# Designing a nanobody against UspA3

The target is the universal stress protein UspA3 from Methanobrevibacter.

Target sequence: MYKKILLPTDGSEFAEQEICKVKNVLDPEGEVVIVSVAMKIRPAQFQSKENVAEINKSLISESEAYAEHMKVQLEKMGVNSKIRVVCGRPAEKIEQVASEEGVDLIIISSSGKTGLHKFIIGSVAEKVLSIAKRDVLLVHE

Starting nanobody sequence: DVQLQESGGGLVQAGGSLRLSCAASGSTISDYSTGWWRQAPGKEREFVARISRHGLAFLADSVKGRFTISIDSAENTLALQMNRLKPEDTAVYYCFAIRDNVYWGQGTQVTVSS

Folding the sequences together gives this model.
């Protein structure tokens, strides 16, 4: 059983059975840390800093909405949780938050893929698997 | 990665409508968060609209109720339907796409005459 589980979200829905799998490995007194990573963009040759800041604000607002939605889903299943919204590259920030929070498991979902593609690990998941310093669980629906 | 090309700009009278298109090549547009921004002559640029990879739309207050943003996956295009146009909507409209970086189009002129 894991005491603190990191659950990254990018706006894809977790199926109820995937949330059940999270609950099944979580200690009864454990907690889920929901992390949503807003990818900050940087100015390019054709972009002002003000333009980039406005787009980044929109991306942060989106990440906040995704995290709140996941928190509501977890609360309906009786899972204790808290939210972290961070800016940066997804895989690196996922590992960073895992370290800061003292997480002992990272759970990654493959939901949203169909056909043969559901067996292909996405680039963020692949990078997390390569850099993580704790257990990683890949769940399928 | 993705290249973006806007079209559909032009001259229209106040109260009229225009539909802007942004054609994507080199990648599938639905893998990106995509949107529009605009810049009027002599003014700072203004966010117009963005649509997430999951279809969640974000519109500026100045265009809510008048503009609609959408993706046509079959045509690999982003669209901006602009209704009830006002002279203050006159600007160059740029599409953008976000995934690992930000990709920008070259812009299309929209002119709304009074």
């Amino acid at each position: 059983m894991y005491k603190k589980i990191l659950l990254p979200t990018d706006g894809s829905e977790f199926a109820e059975q995937e949330i059940c799998k999270v609950k099944n490995v979580l200690d009864p007194e454990g907690e889920v840390v929901i992390v949503s990573v807003a990818m900050k963009i940087r100015p390019a040759q054709f972009q002002s800093k003000e333009n980039v800041a406005e787009i980044n604000k929109s991306l942060i607002s989106e990440s906040e909405a995704y995290a709140e939605h996941m928190k509501v889903q977890l609360e309906k299943m009786g899972v204790n949780s808290k939210i972290r919204v961070v800016c940066g590259r997804p895989a690196e920030k996922i590992e960073q938050v895992a370290s800061e929070e003292g997480v002992d498991l990272i759970i990654i979902s493959s939901s949203g893929k169909t056909g043969l593609h559901k067996f292909i690990i996405g680039s963020v998941a692949e990078k997390v698997l390569s850099i993580a310093k704790r257990d990683v669980l890949l769940v399928h629906e | 990665d993705v290249q973006l090309q806007e079209s559909g700009g032009g001259l229209v009278q106040a109260g009229g409508s225009l539909r802007l298109s942004c054609a994507a090549s080199g990648s599938t547009i639905s893998d990106y968060s995509t949107g529009w921004w605009r810049q009027a002559p002599g003014k700072e640029r203004e966010f117009v609209a963005r649509i997430s990879r999951h279809g969640l739309a974000f519109l500026a207050d100045s265009v809510k109720g008048r503009f609609t943003i959408s993706i046509d996956s079959a045509e690999n295009t982003l669209a901006l339907q602009m209704n009830r146009l006002k002279p203050e909507d006159t600007a160059v409209y740029y599409c953008f796409a976000i995934r690992d970086n930000v990709y920008w189009g070259q812009g299309t002129q929209v002119t709304v005459s009074s």

All structures and binding effects here are model predictions, so experiments might show something different.

## CDR2 and the target helix around Glu62

The variant with histidine in place of the binder's Ser52 and serine in place of its Val102 is predicted to bind less strongly than the starting design. Ser52 in CDR2 rests against target Glu62 and hydrogen-bonds to target Tyr66, while Val102 in CDR3 touches target Ile41. The variant cannot be placed reliably on the target, and either crowding at 52 or lost hydrophobic contact at 102 could be responsible. The starting design remains the baseline, the best design so far, on which each trial builds.

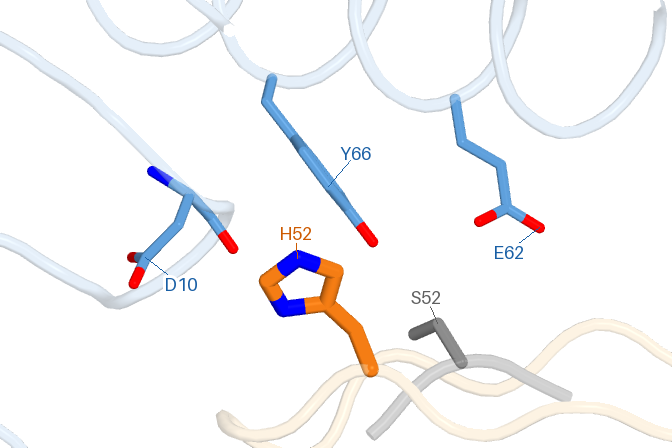
Histidine in place of Ser52 beside target Asp10, Glu62 and Tyr66, with the old side chain gray, the new one orange and target residues blue. Only one of the repeated predictions is pictured each time, with dashes for its possible hydrogen bonds; only those that persist from model to model count as bonds in the text.

With leucine in place of Phe58 and glycine in place of Asp100, binding is expected to be compromised. Phe58 in CDR2 lies against target Glu62, whereas Asp100 in CDR3 only grazes target Met39. No dependable structure emerges to show what changes, and both substitutions are dropped.

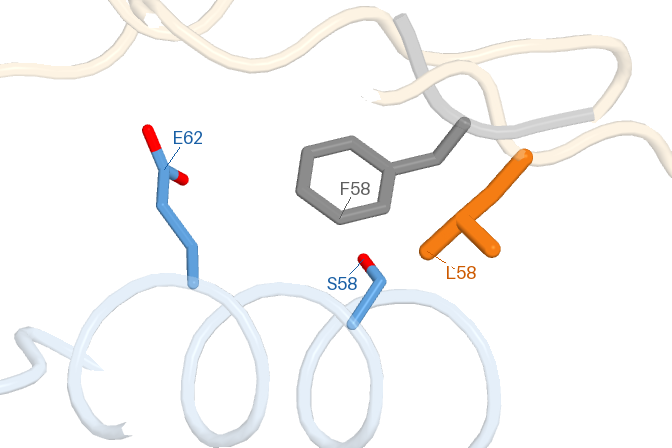
Leucine in place of Phe58, with target Ser58 and Glu62.

Applied to the baseline, arginine in place of Phe58 is predicted to disfavor binding. Arginine could in principle pair with target Glu62, yet the variant finds no convincing binding position. This suggests that a flexible, charged chain is a poor replacement for the flat ring.

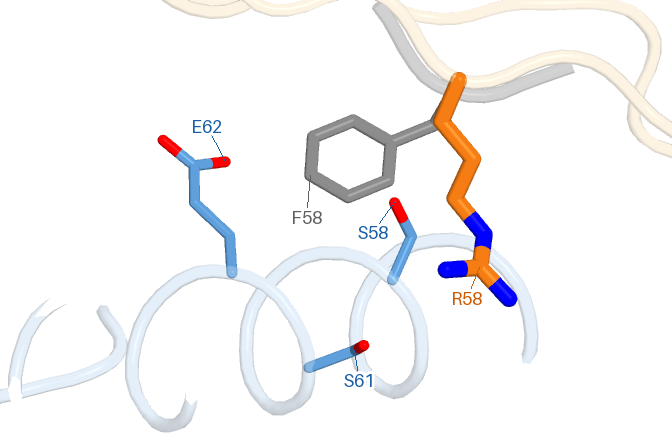
Arginine in place of Phe58, laid onto the earlier design's pose, with target Ser58, Ser61 and Glu62.

Modeling suggests that, with threonine in place of Ala57, the binder retains its affinity. Neither residue at this CDR2 position keeps steady contact with the target. The binder shifts, bringing its Trp37 against target Ile55 but also its Glu44 near the like-charged target Glu50. These effects may cancel, and the baseline stays.

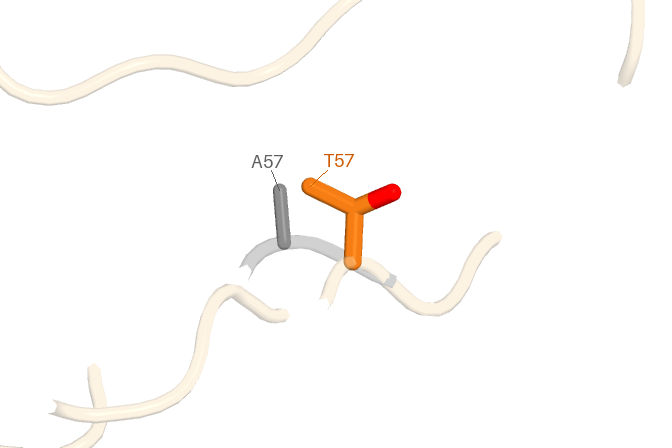
Threonine in place of Ala57, with no target residue close enough to draw.

## Packing by CDR3 and CDR2

Tyrosine in place of Asp100 is probably a wash in predicted binding. Where aspartate brushes target Met39, tyrosine reaches target Pro90 and Val124 and hydrogen-bonds to target Ser123. The binder's Trp37, Arg45 and Ile98 gain contacts too. The added contacts leave the flat result unexplained, and tyrosine is not kept.

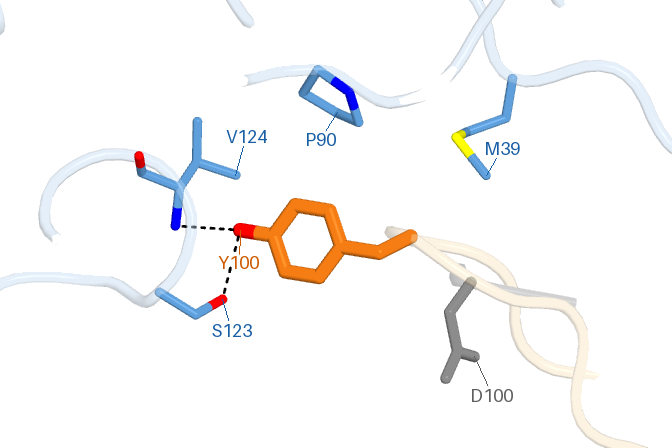
Tyrosine in place of Asp100, with target Met39, Pro90, Ser123 and Val124.

Once isoleucine is in place of Phe58, affinity is expected to be lower. The ring that lies on target Glu62 is gone, and the modeled complex becomes uncertain. Since isoleucine is also nonpolar, hydrophobicity alone seems insufficient here.

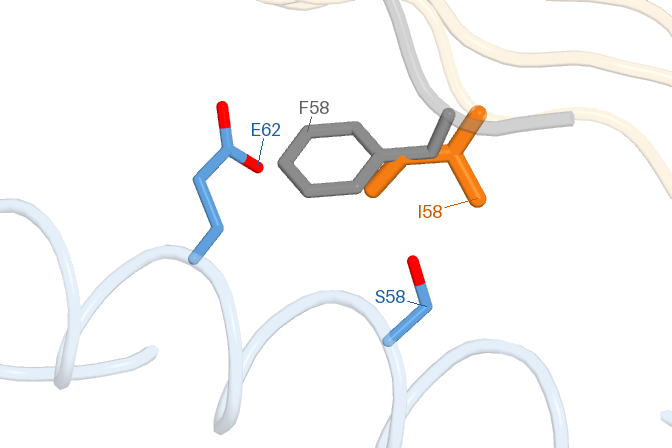
Isoleucine in place of Phe58, with target Ser58 and Glu62.

The variant with arginine in place of Phe96 and lysine in place of Arg99 is predicted to bind less strongly. In the baseline's CDR3, Phe96 sits against target Ile55 and Arg99 skims target Met39. Putting a charge against isoleucine is a plausible cause, but with paired substitutions and no trustworthy structure, that remains a guess.

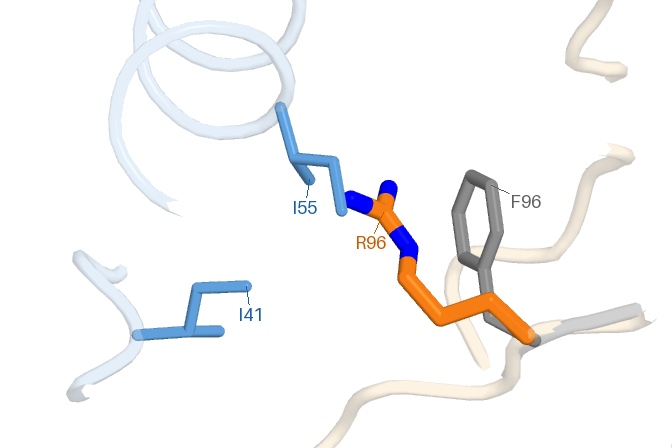
Arginine in place of Phe96, laid onto the earlier design's pose, with target Ile41 and Ile55.

With phenylalanine in place of Ile98 and glutamate in place of Asp100, predicted binding is greatly improved. Phe98 keeps isoleucine's contact with target Ile41, and position 100 trades a faint touch on target Met39 for one on Gln45. The binder also shifts: its framework Trp37 meets target Phe46 and Ile55, its Glu44 hydrogen-bonds to target Ser48, and its Val102 leaves target Ile41. The benefit may come from this reseating, though neither substitution can be credited alone. Both enter the baseline.

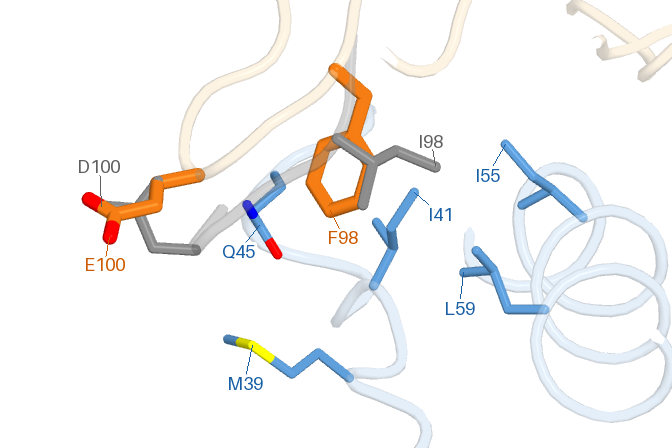
Phenylalanine in place of Ile98 and glutamate in place of Asp100, with target Met39, Ile41, Gln45, Ile55 and Leu59.

## CDR2 along target Ser58 to Tyr66

Applied to the new baseline, leucine in place of Phe58 is predicted to strongly disfavor binding. The ring now spans target Ser58, Ser61 and Glu62, and with leucine the binder has no well-defined placement. Tested alone this time, leucine strengthens the inference that this stretch of helix prefers a broad aromatic face.

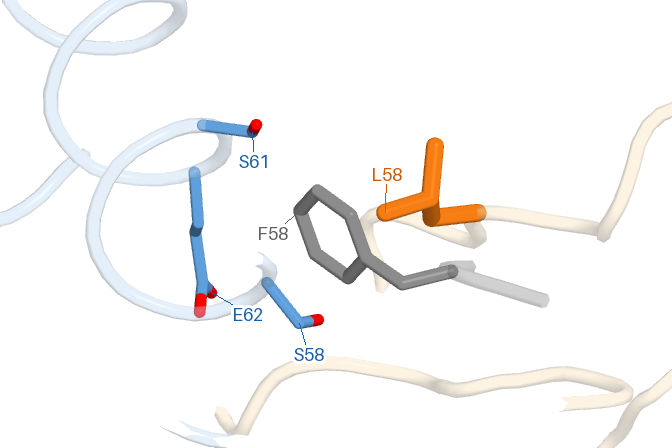
Leucine in place of Phe58, with target Ser58, Ser61 and Glu62.

Modeling suggests that, with asparagine in place of Ser52, the binder loses much of its affinity. Asparagine keeps serine's hydrogen bond to target Tyr66 and adds one to target Glu62. Although some contacts form elsewhere, the binder's Phe47, Arg50 and Phe58 lose packing against target Glu54, Ser58 and Ser61, respectively. The larger side chain may disturb the fit along the helix, which would also agree with the histidine trial.

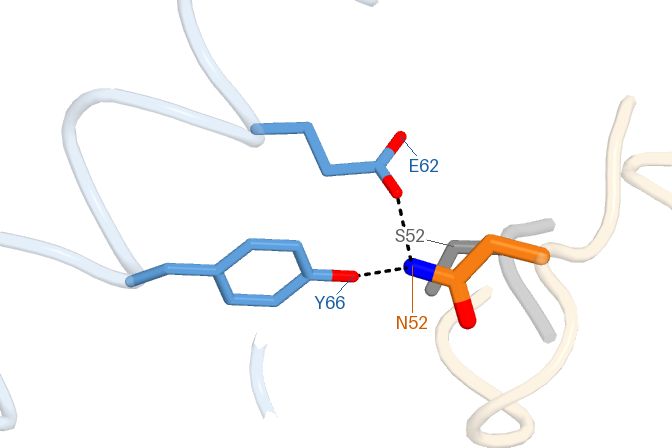
Asparagine in place of Ser52, with target Glu62 and Tyr66.

Glutamine in place of His54 with phenylalanine in place of Val102 is a predicted wash. Gln54 still touches target Gly11 and Tyr66 and adds Ser12, but hydrogen-bonds to Tyr66 instead of the target's Asp10 backbone. Phe102 keeps target Phe46 and exchanges Gln45 for Ile41, while binder Arg50 loses packing on target Ser58. These look like even trades, and neither substitution is kept.

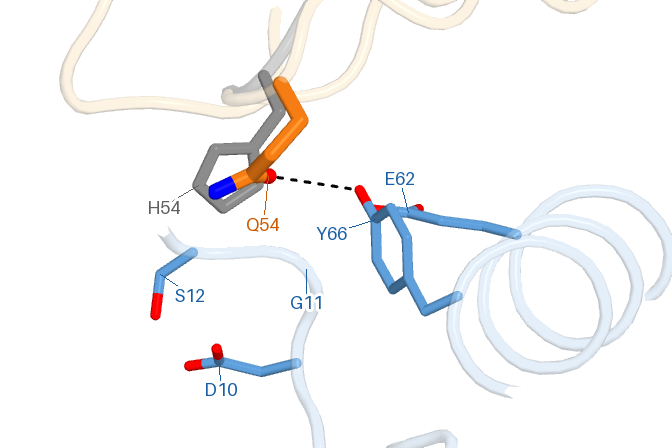
Glutamine in place of His54, with target Asp10, Gly11, Ser12, Glu62 and Tyr66.

Once tyrosine is in place of Phe58 and glutamine in place of Val102, affinity is expected to be higher. Tyr58 keeps a ring against target Ser58 and Glu62, gives up Ser61 and adds a hydrogen bond to Glu62. Where valine touches target Gln45 and Phe46, Gln102 lies on target Ile41 and hydrogen-bonds to target Gln47 and the Arg42 backbone.

The binder shifts again, pairing its Arg45 backbone with that of target Phe46. Its Glu44 loses the bond to target Ser48 but escapes the like charge of target Glu50. Adding hydrogen bonds while preserving packing may explain the gain, and both substitutions join the baseline with their separate shares unknown.

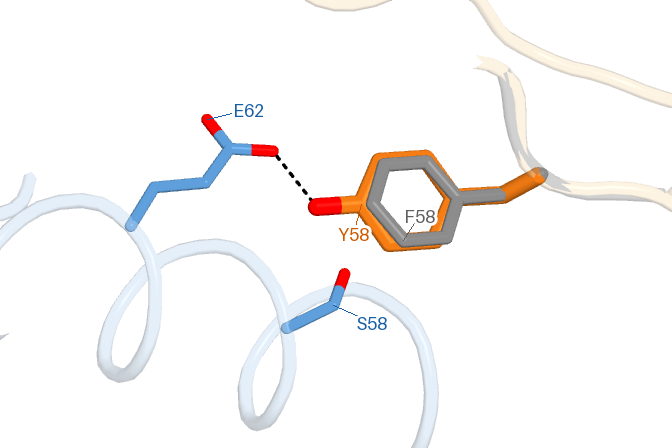
Tyrosine in place of Phe58, with the old binder laid onto the new pose beside target Ser58 and Glu62.

## Target Lys113 to Val124 and neighboring surfaces

The variant with glutamine in place of Asp31 is predicted to bind about as strongly as the baseline. Asp31 in CDR1 hardly reaches target Thr114, and glutamine finds no lasting partner, so little seems to be at stake. Aspartate stays.

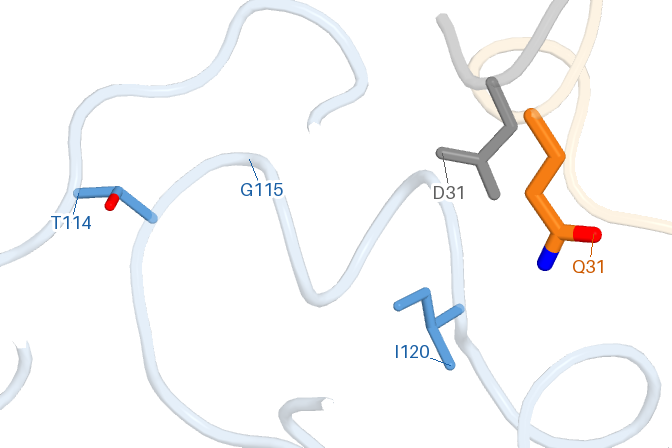
Glutamine in place of Asp31, with target Thr114, Gly115 and Ile120.

With glycine in place of Asp31 and isoleucine in place of Arg53, computed binding is essentially untouched. Arg53 in CDR2 forms a salt bridge and a backbone hydrogen bond with target Asp10. Ile53 instead leans on target Lys113, which Gly31 just brushes, and the binder's Arg50, Tyr58 and Phe98 lose some packing. The salt bridge appears dispensable in this combination, but the baseline does not change.

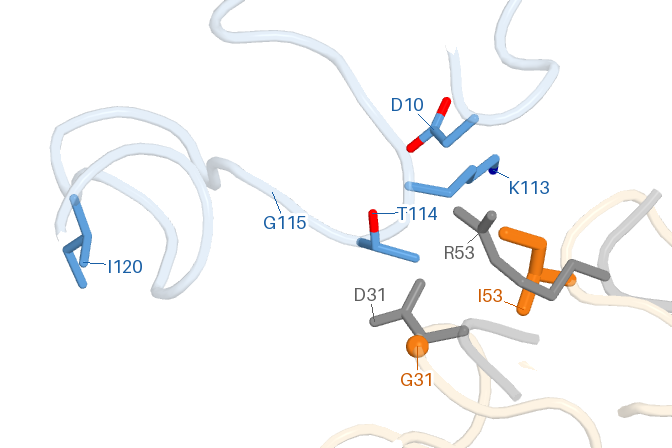
Isoleucine in place of Arg53 and glycine in place of Asp31, with target Asp10, Lys113, Thr114, Gly115 and Ile120.

Applied to the baseline, phenylalanine in place of Arg99 is predicted to favor binding. Arginine makes only glancing contact with target Met39, whereas the ring settles against target Met39, Ile120 and Val124. Binder Asp31 also gains contact with target Ile120, and binder Glu100 with target Pro90. This nonpolar patch likely suits a ring better than a charge, and Phe99 is carried forward.

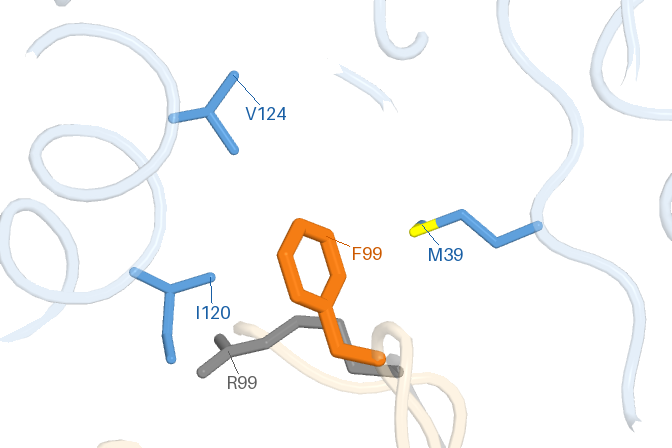
Phenylalanine in place of Arg99, with target Met39, Ile120 and Val124.

Modeling suggests that, with asparagine in place of Thr28 and glutamate in place of Arg50, the binder suffers a large loss of affinity. Thr28 in CDR1 touches target Leu116, a contact asparagine does not hold. Arg50 in CDR2 hydrogen-bonds to target Ser58, rests on Leu59 and forms a salt bridge with Glu62, while Glu50 merely grazes target Ile55. Binder Glu100 also loses target Met39. Charge reversal near Glu62 is the likelier cause, though it is not tested alone, and both substitutions are dropped.

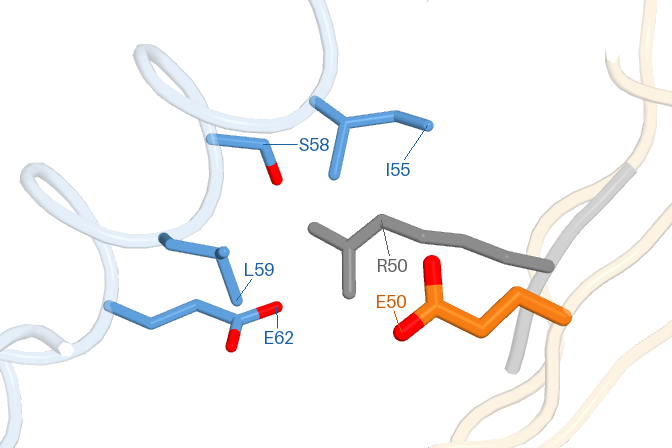
Glutamate in place of Arg50, with target Ile55, Ser58, Leu59 and Glu62.

## The whole interface

The best design carries Tyr58, Phe98, Phe99, Glu100 and Gln102. It is predicted to bind far better than the start, and its interface is modeled with confidence.

Final sequence: DVQLQESGGGLVQAGGSLRLSCAASGSTISDYSTGWWRQAPGKEREFVARISRHGLAYLADSVKGRFTISIDSAENTLALQMNRLKPEDTAVYYCFAFFENQYWGQGTQVTVSS

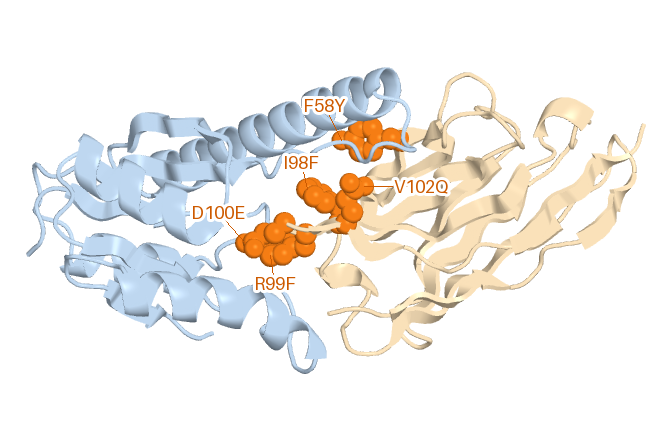
The final complex, with the target pale blue, the binder pale orange and side chains that differ from the start as orange spheres.

The predictions favor an aromatic CDR3, with Phe96, Phe98 and Phe99 together covering target Met39, Ile41, Leu59, Ile120 and Val124. Of the retained substitutions, only Phe99 shows its benefit in isolation. Polar side chains border these rings: Glu100 ends up in salt bridges with target Arg89 and Lys127, and Gln102 hydrogen-bonds to the target loop carrying Arg42 and Gln47. Framework residues Trp37, Glu44, Arg45, Phe47 and Trp104, none of them varied, hold the target between Phe46 and Ile55.

Against the target's Glu62 helix, the predictions favor a binder with an aromatic ring at 58, a small serine at 52 and probably a positive charge at 50. Positions 31 and 57 tolerate the changes tried, as do 53 and 54 within paired substitutions. The predictions argue against aliphatic residues or arginine at 58, against larger residues at 52 and, less directly, against glutamate at 50 or arginine at 96.